Mutating a Minibinder Against a Bacterial TIGR00725 Family Protein

Target, a bacterial TIGR00725 family protein: MKKKIIAVIGGSIVDKDIYDAAYQAGSIIAKKGYILVCGGLSGVMEAAAKGAYEHGGITIGILPGTDPKDANPFISIPIVTGMSTARNAIIARTCDIAIVINGKYGTLTEIAYCLDFGKKVFGYKTHKVKGIIRITDISELEKYL

Starting binder: MTLRELAKKPEFTEDEVVYLLKAYARVDLALFANPGDPDIRELYDLLKEAFQRHFPDEPGFFQ

A model of the two together, with the target as the first chain:
């Protein structure tokens, strides 16, 4: 009875379309009974955490700093690290599957760790990198997760 | 070809991009463990420059 831990990766600044996609992804994760893990901050991380939290899911935020109050309001379990970007190694090692939603150069660090650790990565409107399974509609996660 | 030589190429194949990304993750973690090491920092900067060339979106700082 292993619960899956799903990482949601994405940028801190998002438009409404990307926000809604991240929220939908978080909702799907929670409805499947899975645990959401993310960087715990704003943008995609916050939208996905909100979608999961509002649908009864457990939301883990692996924070780059040392203050748990830096977590967005929808993180139920904030974990501080003080590791800056290196905390992404924790996210990538912890998750069973990662979902990248949009994202700019900054999300490459998380993608890099996930690929290095051999994790399955789904990408929605993000960088074209070999090994990422591209999806065009977040609802596709219903069948992949 | 060494990692340094590869990272200096003007263009990358899909396989080379994946290889460089995996190397970047390892270098990022090594820099965290050794923040004052000039050789690790130089390699980190070289990889960032390579990704700026390949991914023309605005480079983000660490989250």
């Amino acid at each position: 009875m292993k619960k899956k831990i799903i990482a949601v990766i994405g940028g801190s600044i998002v438009d409404k379309d990307i926000y809604d996609a991240a929220y939908q992804a978080g909702s799907i994760i929670a409805k499947k009974g899975y645990i959401l893990v993310c960087g715990g901050l704003s943008g995609v991380m916050e939208a996905a955490a909100k979608g999961a939290y509002e649908h009864g899911g457990i939301t883990i935020g692996i924070l780059p700093g040392t203050d748990p109050k830096d977590a967005n309001p929808f993180i139920s379990i904030p974990i501080v690290t003080g590791m800056s970007t290196a905390r992404n190694a924790i996210i990538a090692r912890t998750c069973d599957i990662a979902i990248v939603i949009n994202g700019k150069y900054g999300t490459l660090t998380e993608i890099a760790y996930c690929l290095d650790f051999g994790k399955k990565v789904f990408g929605y409107k993000t960088h074209k990198v070999k090994g990422i399974i591209r999806i065009t509609d977040i609802s596709e996660l219903e069948k992949y997760l | 070809m060494t990692l340094r030589e590869l990272a200096k190429k003007p263009e990358f194949t899909e396989d080379e991009v994946v290889y460089l990304l995996k190397a970047y993750a390892r270098v990022d973690l090594a820099l965290f463990a050794n923040p004052g090491d000039p050789d690790i920092r130089e390699l980190y900067d070289l990889l960032k420059e390579a990704f700026q060339r390949h991914f023309p979106d605005e480079p983000g700082f660490f989250q």

All structures and changes in binding described here were computed predictions, not laboratory measurements.

Round 1. The starting binder, the first reference, received L21→F + K48→I. Its L21, on helix 2, lay against target L108, A112 and V129, and its K48, on helix 3, against target Y105. Predicted binding deteriorated, and the pair was dropped. F21 additionally reached target I111 and L115, but I48 lost Y105, and binder D28 and F55 no longer packed against target Y113 and L108, respectively. Either mutation could have been responsible.

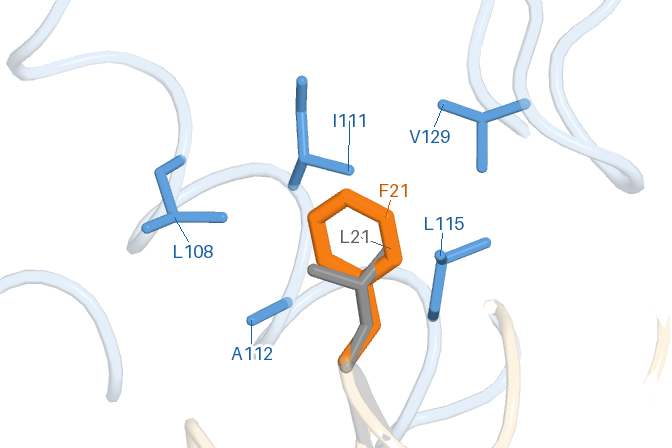
L21→F beside target L108, I111, A112, L115 and V129, with the old side chain gray, the new one orange and target residues blue. Each close-up shows one of several predicted models, with close polar atoms joined by dashes; only those that persist from model to model count as bonds in the text.

Round 2. Y24→N + R26→I changed helix 2, where Y24 touched target T109 and R26 formed a salt bridge with target D116. Predicted binding moved sharply downward, and the reference stood. The variant could not be placed reliably on the target. Losing the aromatic ring, the charge pair or both was the likely cause.

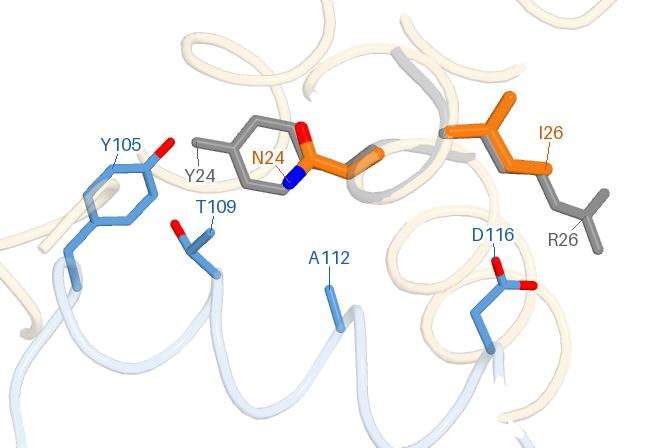
Y24→N + R26→I laid onto the earlier design's pose, with target Y105, T109, A112 and D116.

Round 3. E14→D + L21→V shortened two helix 2 residues, the first touching target K130 and the second target L108, A112 and V129. Calculations indicated that the pair disfavored complex formation, and it was discarded. D14 only grazed K130 and V21 lost V129, suggesting that reach mattered at one or both positions.

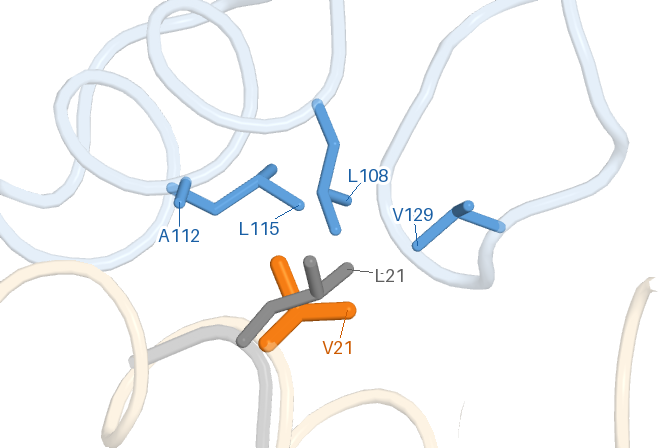
L21→V with target L108, A112, L115 and V129.

Round 4. D28→M replaced a helix 2 aspartate that hydrogen-bonded to target T85 and Y113. Modelled binding weakened, so D28 stayed. Methionine rested against target T109 and Y113 but made neither bond, and the backbone hydrogen bonds from binder A25 and L29 to Y113 also disappeared. Nonpolar contact apparently could not replace this polar network.

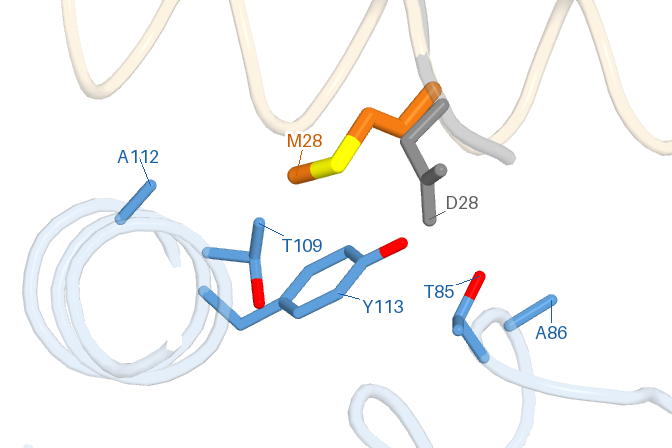
D28→M with target T85, A86, T109, A112 and Y113.

Round 5. D28→H + K48→Q altered the same aspartate and the lysine beside target Y105. The direction of predicted binding was upward, and this variant became the reference. H28 kept the hydrogen bonds to target T85 and Y113 while packing against both, as well as A86 and T109. Q48 had no lasting contact. A ring that both packs and hydrogen-bonds plausibly suited this partly polar site, although neither mutation was tested alone.

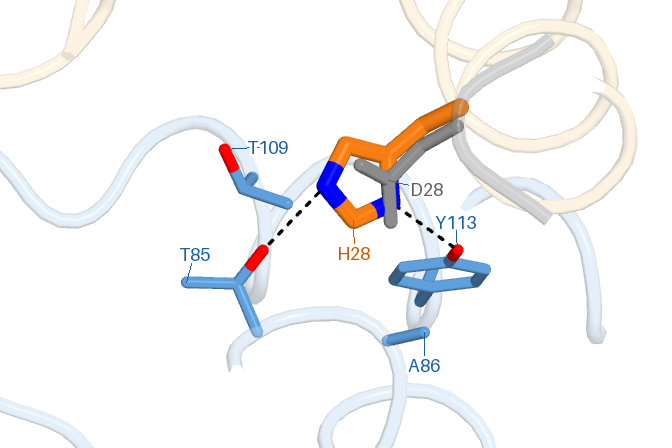
D28→H with target T85, A86, T109 and Y113.

Round 6. G60→N replaced a loop glycine that brushed target Y105 and G106. The mutation was computed to be roughly neutral toward complex formation and was not kept. N60 hydrogen-bonded to G106, backbone to backbone. Such a bond may gain little over the bonds to water that it replaces.

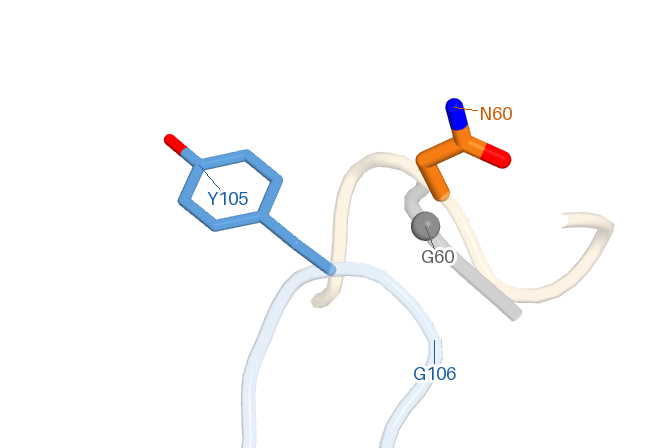
G60→N with target Y105 and G106.

Round 7. F61→W enlarged a loop residue resting on target L108. Predicted binding remained comparable, and F61 stayed. Tryptophan found no stable contact, and binder P59 lost touch with target Y105, suggesting that these loop contacts contributed little.

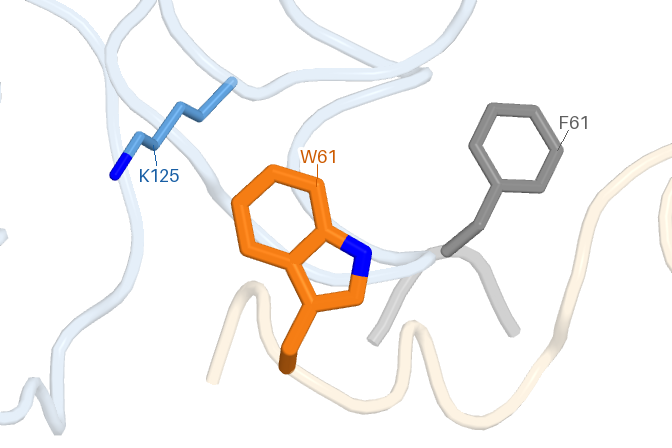
F61→W with target K125, the old binder laid onto the new pose.

Round 8. R26→L replaced the arginine that packed against target D116 and paired with its charge. Expected binding fell steeply, and the mutation was rejected. No reliable bound arrangement emerged. Leucine cannot complement a carboxylate, so the missing salt bridge was the likely cause.

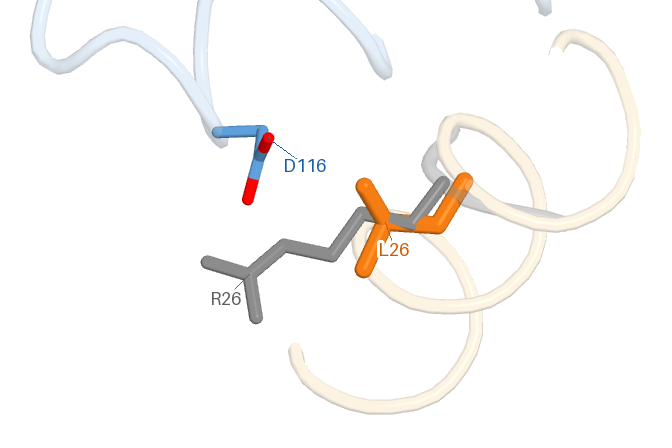
R26→L with target D116.

Round 9. V18→I added one carbon to a helix 2 residue lying against target K130. Calculations indicated that this disfavored complex formation, so V18 stayed. Isoleucine also lay against K130, and the contacts did not explain the decline.

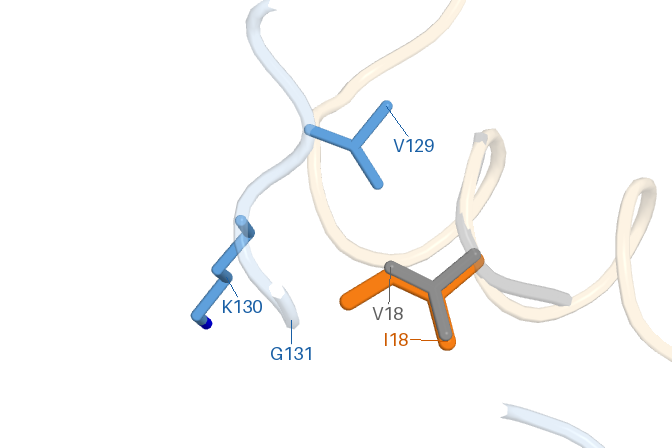
V18→I with target V129, K130 and G131.

Round 10. K22→H + E58→Q changed a helix 2 lysine touching target L115 and D116 and a loop glutamate touching target H127. Modelled binding stayed about level, and neither was retained. H22 gained a hydrogen bond to D116 but lost L115, while Q58 added contact with target K104. Gains and losses may have cancelled.

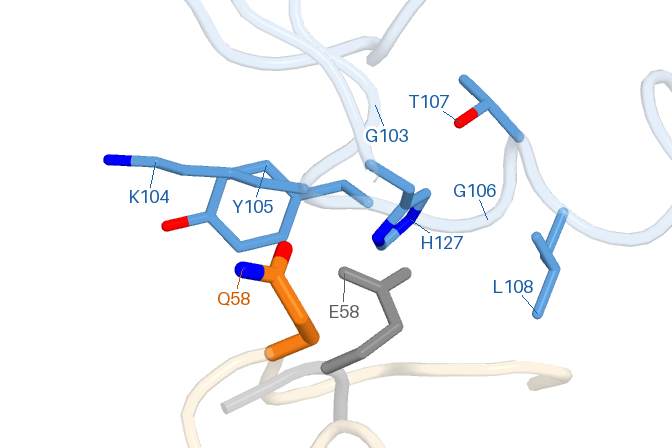
E58→Q with target G103, K104, Y105, G106, T107, L108 and H127.

Round 11. Q52→V altered a helix 3 residue with no consistent target contact. Predicted binding moved upward, and V52 joined H28 and Q48 in the reference. Valine made no consistent contact either, so any benefit was presumably indirect, perhaps through the binder's own packing.

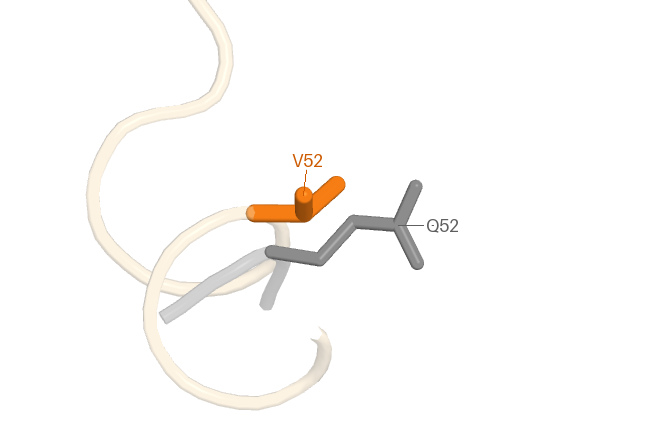
Q52→V, with no target residue close enough to be drawn.

Round 12. R26→N put a short, neutral amide in place of the arginine paired with target D116. Complex formation was computed to be less favorable, and R26 stayed. N26 scarcely reached D116 and formed no salt bridge. Polarity alone apparently could not substitute for arginine's length and charge.

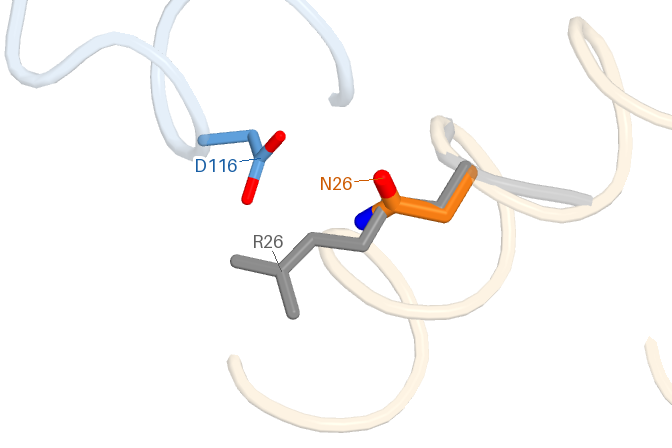
R26→N with target D116.

Round 13. K22→Y + Q63→E changed the lysine against target L115 and D116 and the binder's last residue, which grazed target T85. Predicted binding deteriorated greatly, and both were dropped. Y22 kept the lysine's partners, and E63 skimmed target T85 and G106. Binder Y24 gained contact with target L108, and binder D57 a backbone hydrogen bond to target Y105. However, binder R26 and L29 lost their packing against target D116 and Y113, respectively. The bulky tyrosine may have disturbed helix 2, but its effect was not isolated.

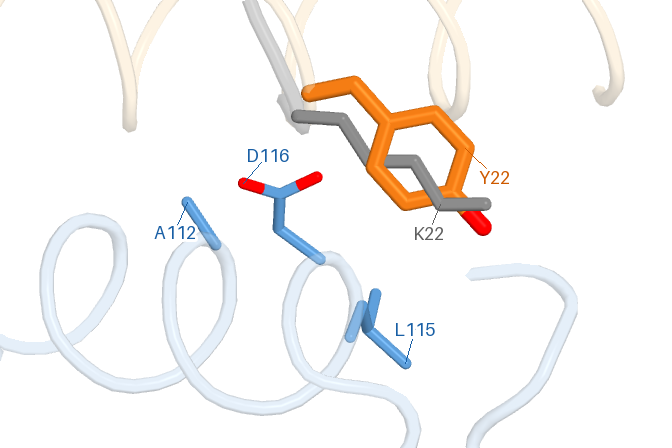
K22→Y with target A112, L115 and D116.

Round 14. L29→V + F62→R changed a helix 2 leucine, which met target Y113 through packing and a backbone hydrogen bond, and a loop residue lightly touching target G106 and T109. Expected binding went far downward, and the reference stood. V29 still touched Y113 but lost the bond, and R62 held no stable contact. Valine's shorter reach and poorer fit to helices, or the new charge, may have been responsible.

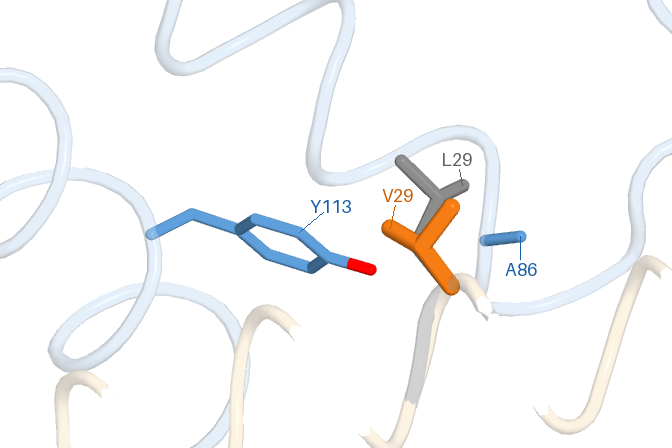
L29→V with target A86 and Y113.

Round 15. L21→F was made alone, at a leucine then touching target A112 and V129. Calculations indicated that it strongly disfavored complex formation, and L21 stayed. The ring added target L108, I111 and L115, but binder F55 lost L108, as in round 1. Phenylalanine probably crowded this hydrophobic patch, so that wider contact did not mean a better fit.

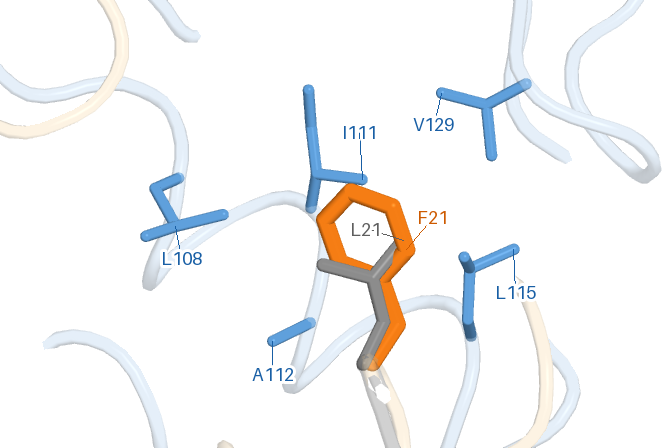
L21→F with target L108, I111, A112, L115 and V129.

Round 16. G60→I replaced the loop glycine, then in faint contact with target Y105. Predicted binding was little changed, and G60 stayed. Isoleucine settled against Y105, but as with asparagine, added contact here seemed to count for little.

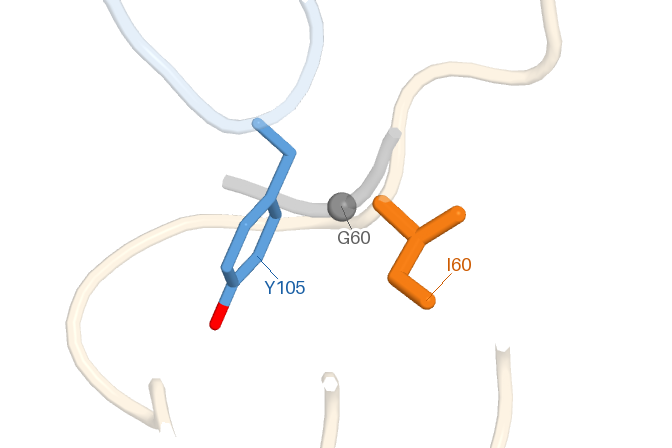
G60→I with target Y105.

Round 17. E14→N shortened and neutralized the glutamate beside target K130. Modelled binding moved downward, and E14 was kept. N14 still touched K130, so lost contact was not the explanation. Together with round 3, this suggested that the lysine preferred a partner both long and acidic.

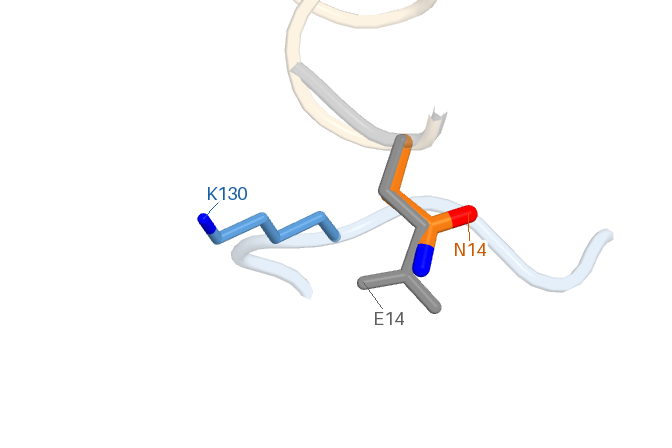
E14→N with target K130.

Round 18. L29→F replaced the leucine that lay against target Y113 and shared a backbone hydrogen bond with it. Calculations indicated that this favored complex formation, and the variant became the reference. F29 kept both interactions and also reached target A86 and A89. Binder A25 gained contact with target D116, and binder P59 with target G103 and T126. The ring probably filled space over the two small alanines that leucine had left open.

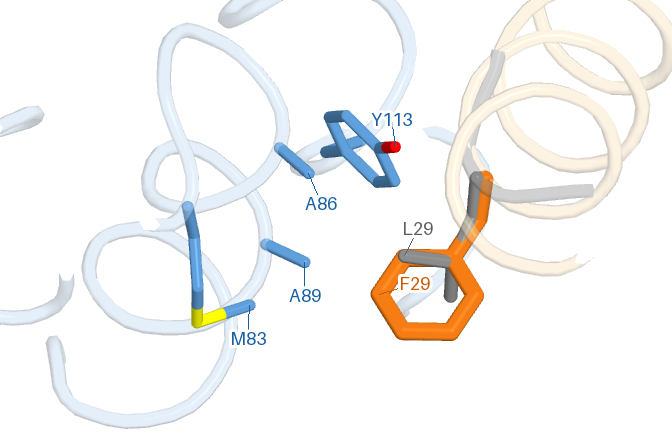
L29→F with target M83, A86, A89 and Y113.

The best design carried D28→H + L29→F + K48→Q + Q52→V and was predicted to bind far better than the starting binder.

Final binder: MTLRELAKKPEFTEDEVVYLLKAYARVHFALFANPGDPDIRELYDLLQEAFVRHFPDEPGFFQ

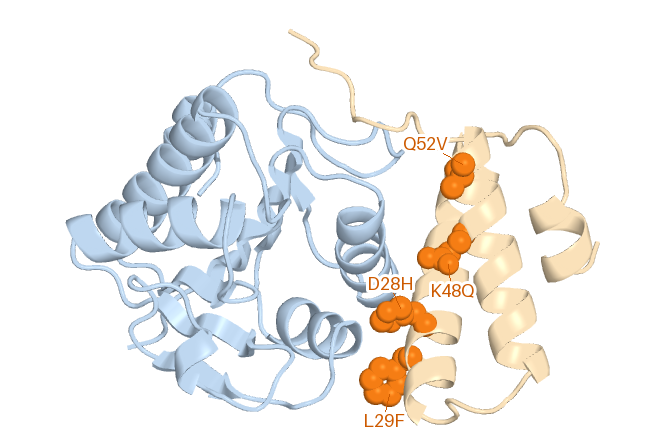
The final complex, with the target pale blue, the binder pale orange and the side chains that differ from the start as orange spheres.

The predictions favored an interface carried mainly by binder helix 2. Near target T85, A86, A89 and Y113, they favored an aromatic residue at binder position 29 and a hydrogen-bonding one at 28, with histidine tested only alongside Q48. Target D116 called for arginine at binder position 26, and target K130 for glutamate at 14 and valine at 18, beside the salt bridge from binder D15. The target's hydrophobic patch around L108, A112 and V129 suited leucine at 21, accompanied by binder F51 and F55. Away from the interface, valine was preferred to glutamine at binder position 52.

Mutations at binder loop positions 60 and 61 made little predicted difference. The predictions argued against removing the charge of R26, enlarging V18 or L21, shortening E14, or trading the hydrogen bonds at position 28 for nonpolar contact alone.